# Side-chain edits in a minibinder against the molybdopterin synthase sulfur carrier subunit

Target sequence: MPKVTVRYWAAAKAAAGVAEEPYDADTLADALAAVRARHPGELTRVLQRCSFLVDGDPVGTRAHETVRLAEGGTVEVLPPFAGG

Starting binder sequence: NSYAKLAAAGLTYAQVRADVTEILRALMRALRKLFRKARRLLASGKISKAQKAELRDDIKEKWDLFMRLKKKHKIDIDAKEIKKGVKKTVKALQ

Here is the predicted structure of the unmutated complex.
């Protein structure tokens, strides 16, 4: 499985309690499932409102199970920035 | 393969650039909100050293993300106002 860094921004960073964490995952769906498992409280709730960048590219409306991750890649967790 | 496949690929690039532009605009709005918050707290005279550092870090992180995405996807968006606001606000929070 690729080793990836998940980086949290704004409300997601506050909810995670850390700026970034490593994960082993093949797809975005697997990485996000692992994030929810490690952070079952507020971050799991915040994730429902997040968009994501994979290696700096927006995921958009693509199904997360179809989004493949690369070794040494990044997933960035972007909650709504304007508040809510 | 037909011209339809080439058009679909071009539309895919247009959607990526539209998505990034939306993110950049959201970051600009968030940065303006942080500038206002910083001005309010500085004017109160009750802003702590820790609060100053937190605001500086938050502004810098959002600005760094903004510039990285703008550069990577070559988005032509006017950021002069925001750049000036970042410089002024970070200096005031020293």

The site on the target, the molybdopterin synthase sulfur carrier subunit, comprised strand residues including Trp9, Leu53, Glu76 and Leu78, helical Lys13, the Asp55–Arg62 loop and the Phe81–Gly84 tail. The 94-residue binder met this surface with its second and third helices. All structures and binding outcomes were computational predictions, not measurements. Each mutant was made from, and compared with, the best design so far, termed the incumbent.

## 1. Leu27Tyr

Binder Leu27, which lay against target Phe81 from helix 2, was replaced by tyrosine. The edit was predicted to be strongly deleterious. The mutant could not be placed reliably on the target, possibly because a rigid phenol did not fit the space that leucine had filled.

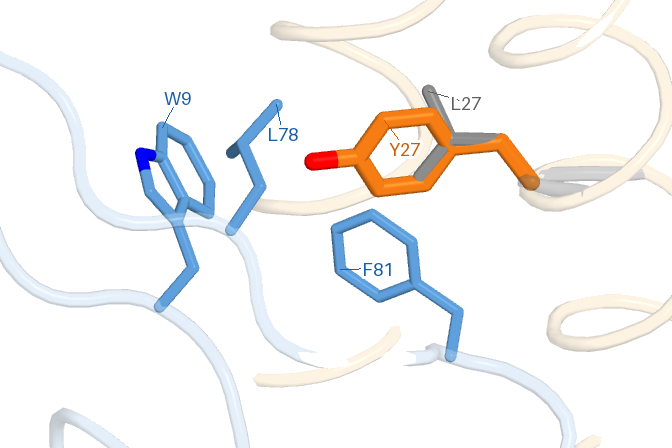
Leu27Tyr, overlaid on the earlier pose, with the old side chain in gray, the new in orange, and target Trp9, Leu78 and Phe81 in blue. Here and below, any dashes link polar atoms that lie close in one sampled model; the description keeps to bonds found in a majority of the models.

## 2. Ala26Val

Valine replaced binder Ala26, a helix 2 residue that only grazed target Phe81. The predicted effect was highly deleterious. No dependable binding geometry emerged; the branched side chain may have crowded the target or suited the helix less well than alanine.

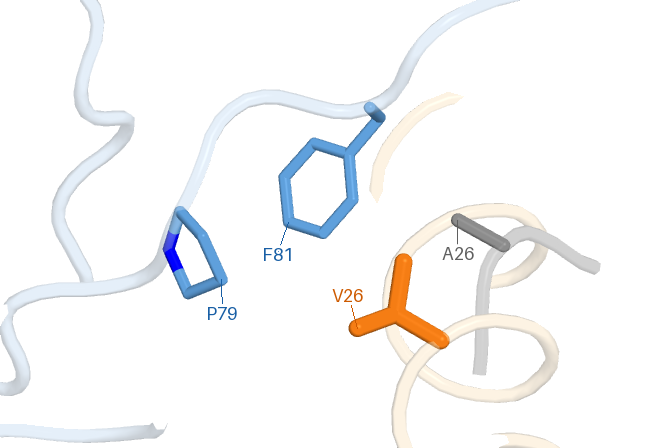
Ala26Val beside target Pro79 and Phe81.

## 3. Ala30Glu and Lys33Tyr

Two helix 2 residues changed together: binder Ala30, which rested on target Phe81, and binder Lys33, which brushed target Gly83. The pair was predicted to be strongly beneficial, and this mutant became the incumbent.

Glu30 kept the Phe81 contact and hydrogen-bonded to the target backbone at Ala82 and Gly83, while Tyr33 lay against Gly83. Small residues leave their backbone accessible, so both side chains could plausibly have helped hold the tail, but this comparison did not separate their contributions.

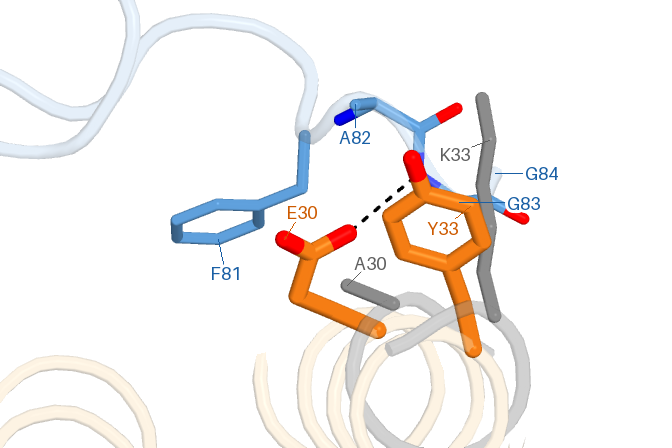
Ala30Glu and Lys33Tyr with target Phe81 through Gly84.

## 4. Glu30Leu

Binder Glu30, which touched target Phe81 and bonded to the tail backbone, became leucine. This was predicted to be markedly deleterious. Leu30 still met Phe81 but made no hydrogen bonds. Binder Ala26 gained contact with Phe81, whereas binder Tyr33 and Lys62 parted from target Gly83 and Phe81, respectively, suggesting that a bulky nonpolar group shifted the tail.

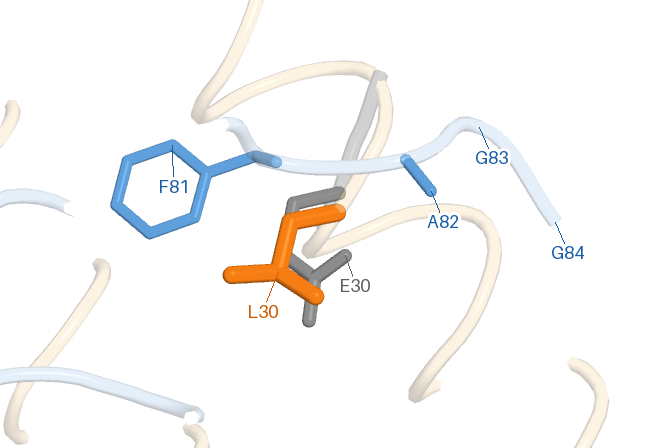
Glu30Leu with target Phe81 through Gly84.

## 5. Glu61Arg

In helix 3, binder Glu61 contacted target Trp9 and formed a salt bridge with target Lys13. Its replacement by arginine was predicted to be beneficial and was carried forward.

Arg61 hydrogen-bonded to the target backbone at Tyr8 and Ala19 and lay along Trp9 and Ala19. Binder Ile23, Lys62 and Leu69 also gained contacts with target Leu53, Trp9 and Gly56, respectively. Arginine's reach and hydrogen-bond donors apparently outweighed both the lost salt bridge and the placement of a positive charge near Lys13.

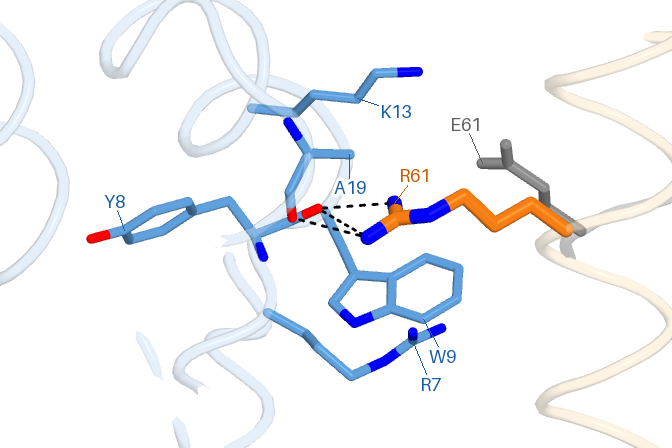
Glu61Arg with target Tyr8, Trp9, Lys13 and Ala19.

## 6. Val16Met and Glu30Leu

Binder Val16 and Glu30, which in this incumbent sat against target Pro58 and Phe81, became methionine and leucine. The double mutant was predicted to be strongly deleterious. Met16 reached target Asp57 as well as Pro58, and Leu30 stayed on Phe81. Given its earlier result, Glu30Leu may have sufficed for the decline, leaving the effect of Val16Met unresolved.

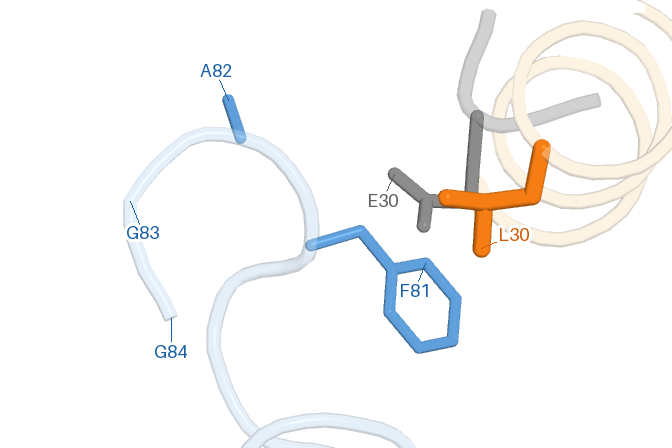
The Glu30Leu edit beside target Phe81 through Gly84.

## 7. Arg61Tyr

Tyrosine was substituted for binder Arg61, which bonded to the backbone of target Tyr8 and Ala19 and leaned on Trp9. A severely deleterious effect was predicted. Tyr61 instead contacted target Arg7 and Glu76, hydrogen-bonding to the latter. Binder Leu27 picked up target Trp9, but binder Arg68 lost its salt bridge to Glu76. The ring thus seemed to sacrifice the backbone bonds while disturbing a neighboring charge pair.

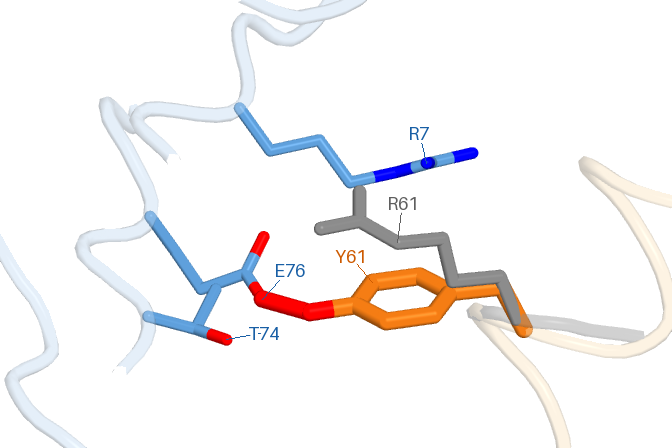
Arg61Tyr, with the old binder overlaid on the new pose, beside target Arg7, Thr74 and Glu76.

## 8. Arg68Tyr and His73Asn

These edits altered helix 3, where binder Arg68 paired with target Glu76 near target Arg7, and binder His73 touched target Asp57 and bonded to the Gly56 backbone. Together they were predicted to be highly deleterious. The modeled complex was too uncertain to assign contacts. Loss of either polar anchor, or both, could have been responsible.

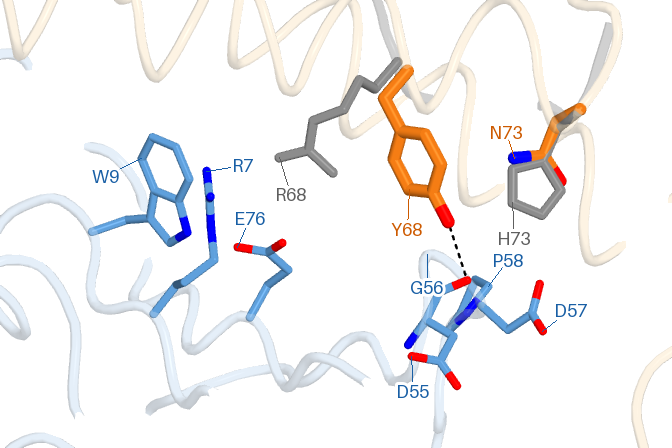
Arg68Tyr and His73Asn with target Arg7, Gly56, Asp57 and Glu76.

## 9. Ser2Asn

Binder Ser2, in helix 1, had no persistent contact with the target. Asparagine there was predicted to be neutral, and the incumbent stood. Asn2 formed a hydrogen bond to target Asp57, which perhaps offered little advantage over bonding to water.

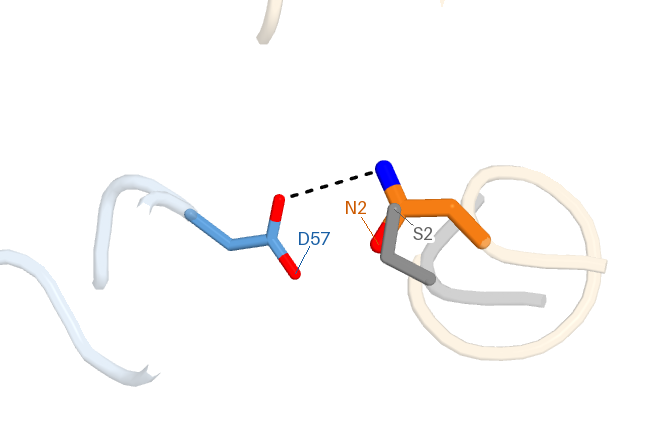
Ser2Asn beside target Asp57.

## 10. Glu30Ala

Binder Glu30, resting on target Phe81, was returned to alanine. The reversion was predicted to be neutral and was not adopted. Ala30 only skimmed target Ala82 and Gly84. Glutamate therefore appeared dispensable in this background, suggesting that the leucine penalty arose from leucine's own shape or chemistry more than from missing hydrogen bonds.

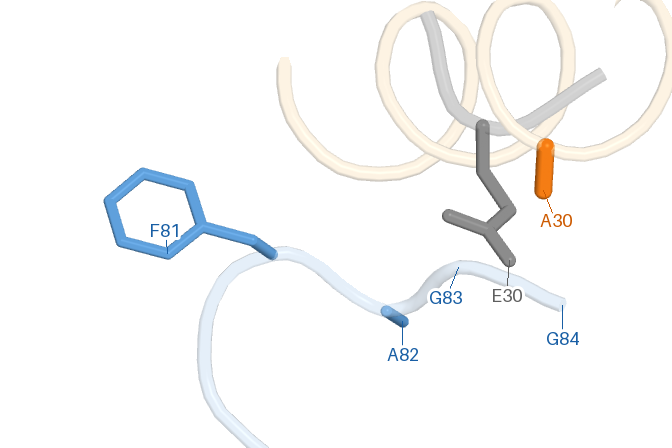
Glu30Ala with target Phe81 through Gly84.

## 11. Lys62His

Histidine replaced binder Lys62, which lay against target Trp9 from helix 3. Predicted to be beneficial, the edit entered the incumbent.

His62 retained the Trp9 contact. Elsewhere, binder Glu54 and Asp58 formed salt bridges with target Lys13, and binder Tyr33 settled on target Ala82. A compact, largely uncharged ring may have fitted the indole better than lysine did, letting the acidic residues of helix 3 approach Lys13.

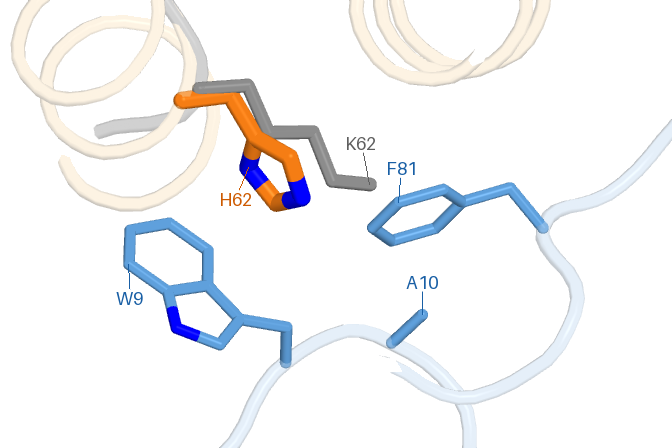
Lys62His with target Trp9, Ala10 and Phe81.

## 12. Ala26Ile

Binder Ala26, by now seated against target Phe81, became isoleucine. The edit was predicted to be deleterious. Ile26 kept that contact, but binder Tyr33 lost target Ala82, as though the added bulk had nudged the tail away from helix 2.

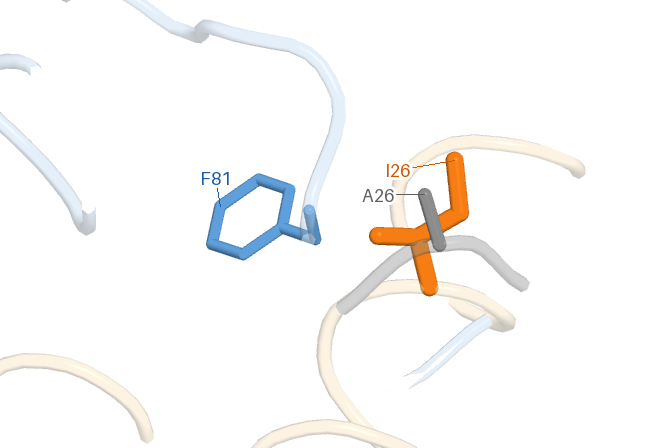
Ala26Ile beside target Phe81.

## 13. Leu65Gln

Glutamine took the place of binder Leu65, a helix 3 residue touching target Trp9 and Glu76. The prediction was strongly deleterious. Gln65 remained on Trp9 and hydrogen-bonded to Glu76, but binder Leu11 lost target Arg62 and binder Glu54 lost its bridge to target Lys13. The new bond probably failed to repay the cost of placing an amide in a hydrophobic contact.

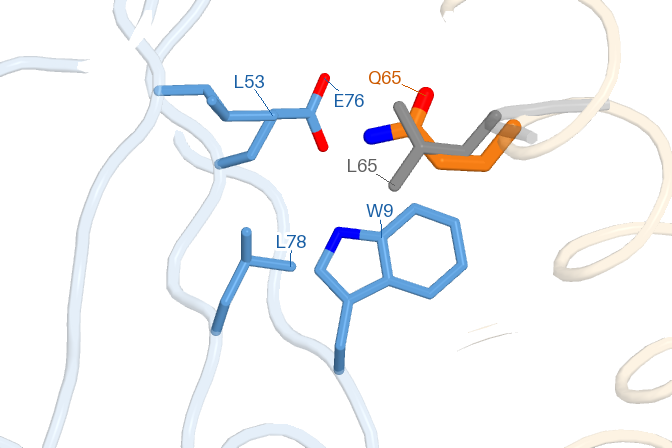
Leu65Gln with target Trp9, Leu53, Glu76 and Leu78.

## 14. Ala9Gln

Binder Ala9, in helix 1, made only marginal contact with target Arg62. Lengthening it to glutamine was predicted to be neutral, so alanine was kept. Gln9 lay against Arg62 and hydrogen-bonded to it; these contacts did not explain the absence of a gain.

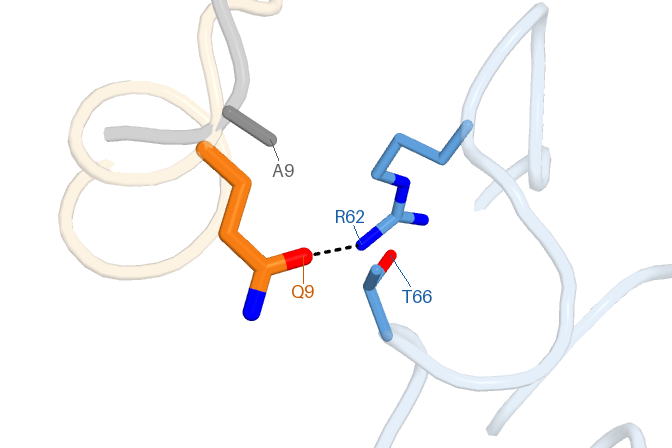
Ala9Gln with target Arg62 and Thr66.

## 15. Tyr33Trp and Arg61Phe

This mutant changed binder Tyr33, which touched target Ala82, and binder Arg61, which engaged target Trp9 and the backbone of Tyr8 and Ala19. The combination was predicted to be severely deleterious.

Trp33 and Phe61 preserved the Ala82 and Trp9 contacts, but the backbone bonds disappeared. Binder Glu54 and Leu65 also separated from target Lys13 and Glu76, respectively. Removal of arginine was a plausible cause, as with Arg61Tyr, although Trp33 could also have contributed.

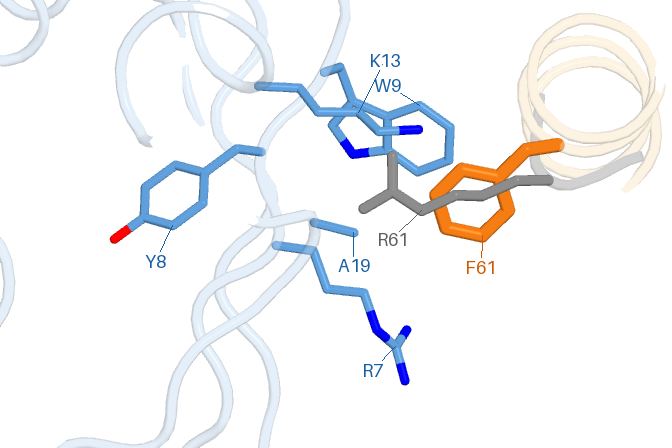
The Arg61Phe edit with target Tyr8, Trp9, Lys13 and Ala19.

## 16. Ala26Tyr

Binder Ala26, in contact with target Phe81, was exchanged for tyrosine. This was predicted to be highly deleterious. Tyr26 met Phe81 and bonded to the backbone of target Pro79, but binder Leu27 lost Phe81, and binder Glu30 and Tyr33 lost their interactions with target Ala82. As with valine and isoleucine, there seemed to be little room beyond a methyl group.

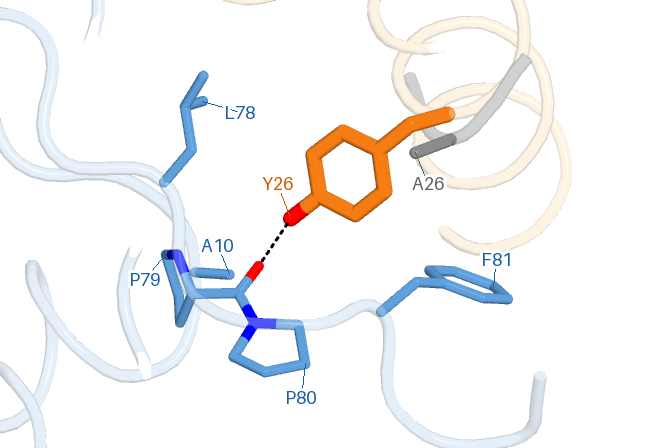
Ala26Tyr with target Leu78 through Phe81.

## The resulting design and the preferences of the site

The best design overall was mutant 11: NSYAKLAAAGLTYAQVRADVTEILRALMRELRYLFRKARRLLASGKISKAQKAELRDDIKRHWDLFMRLKKKHKIDIDAKEIKKGVKKTVKALQ

It carried Ala30Glu, Lys33Tyr, Glu61Arg and Lys62His. Together these edits were predicted to be strongly beneficial relative to the start, and the interface was modeled with confidence.

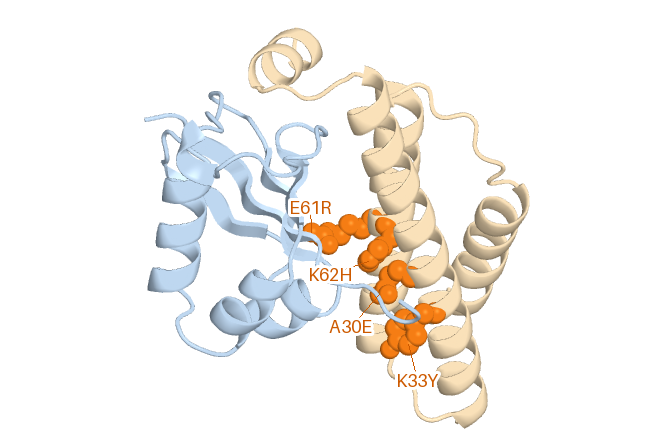
The final complex, with the target in pale blue, the binder in pale orange and side chains differing from the start as orange spheres.

The predictions favored a nonpolar center, with binder Leu27 on target Phe81 and binder Leu65 on target Trp9. Binder Val16 and Val20 covered target Pro58, and binder Ile23 and Leu69 met target Leu53, although none of these four was varied alone. Along the target's tail, the preferred binder had alanine at 26, glutamate or alanine at 30, and tyrosine at 33, whose individual contribution was not isolated.

On helix 3, the predictions favored arginine at 61 to reach the target backbone and histidine at 62 against Trp9. Complementary charges flanked them: binder Glu54 and Asp58 faced target Lys13, while binder Arg68 and Lys72 faced target Glu76 and Asp57, respectively.

Extra hydrogen bonds from helix 1 brought no predicted advantage. The models argued against enlarging binder position 26, placing tyrosine at 27, leucine at 30, an aromatic ring at 61 or glutamine at 65, and combining Arg68Tyr with His73Asn.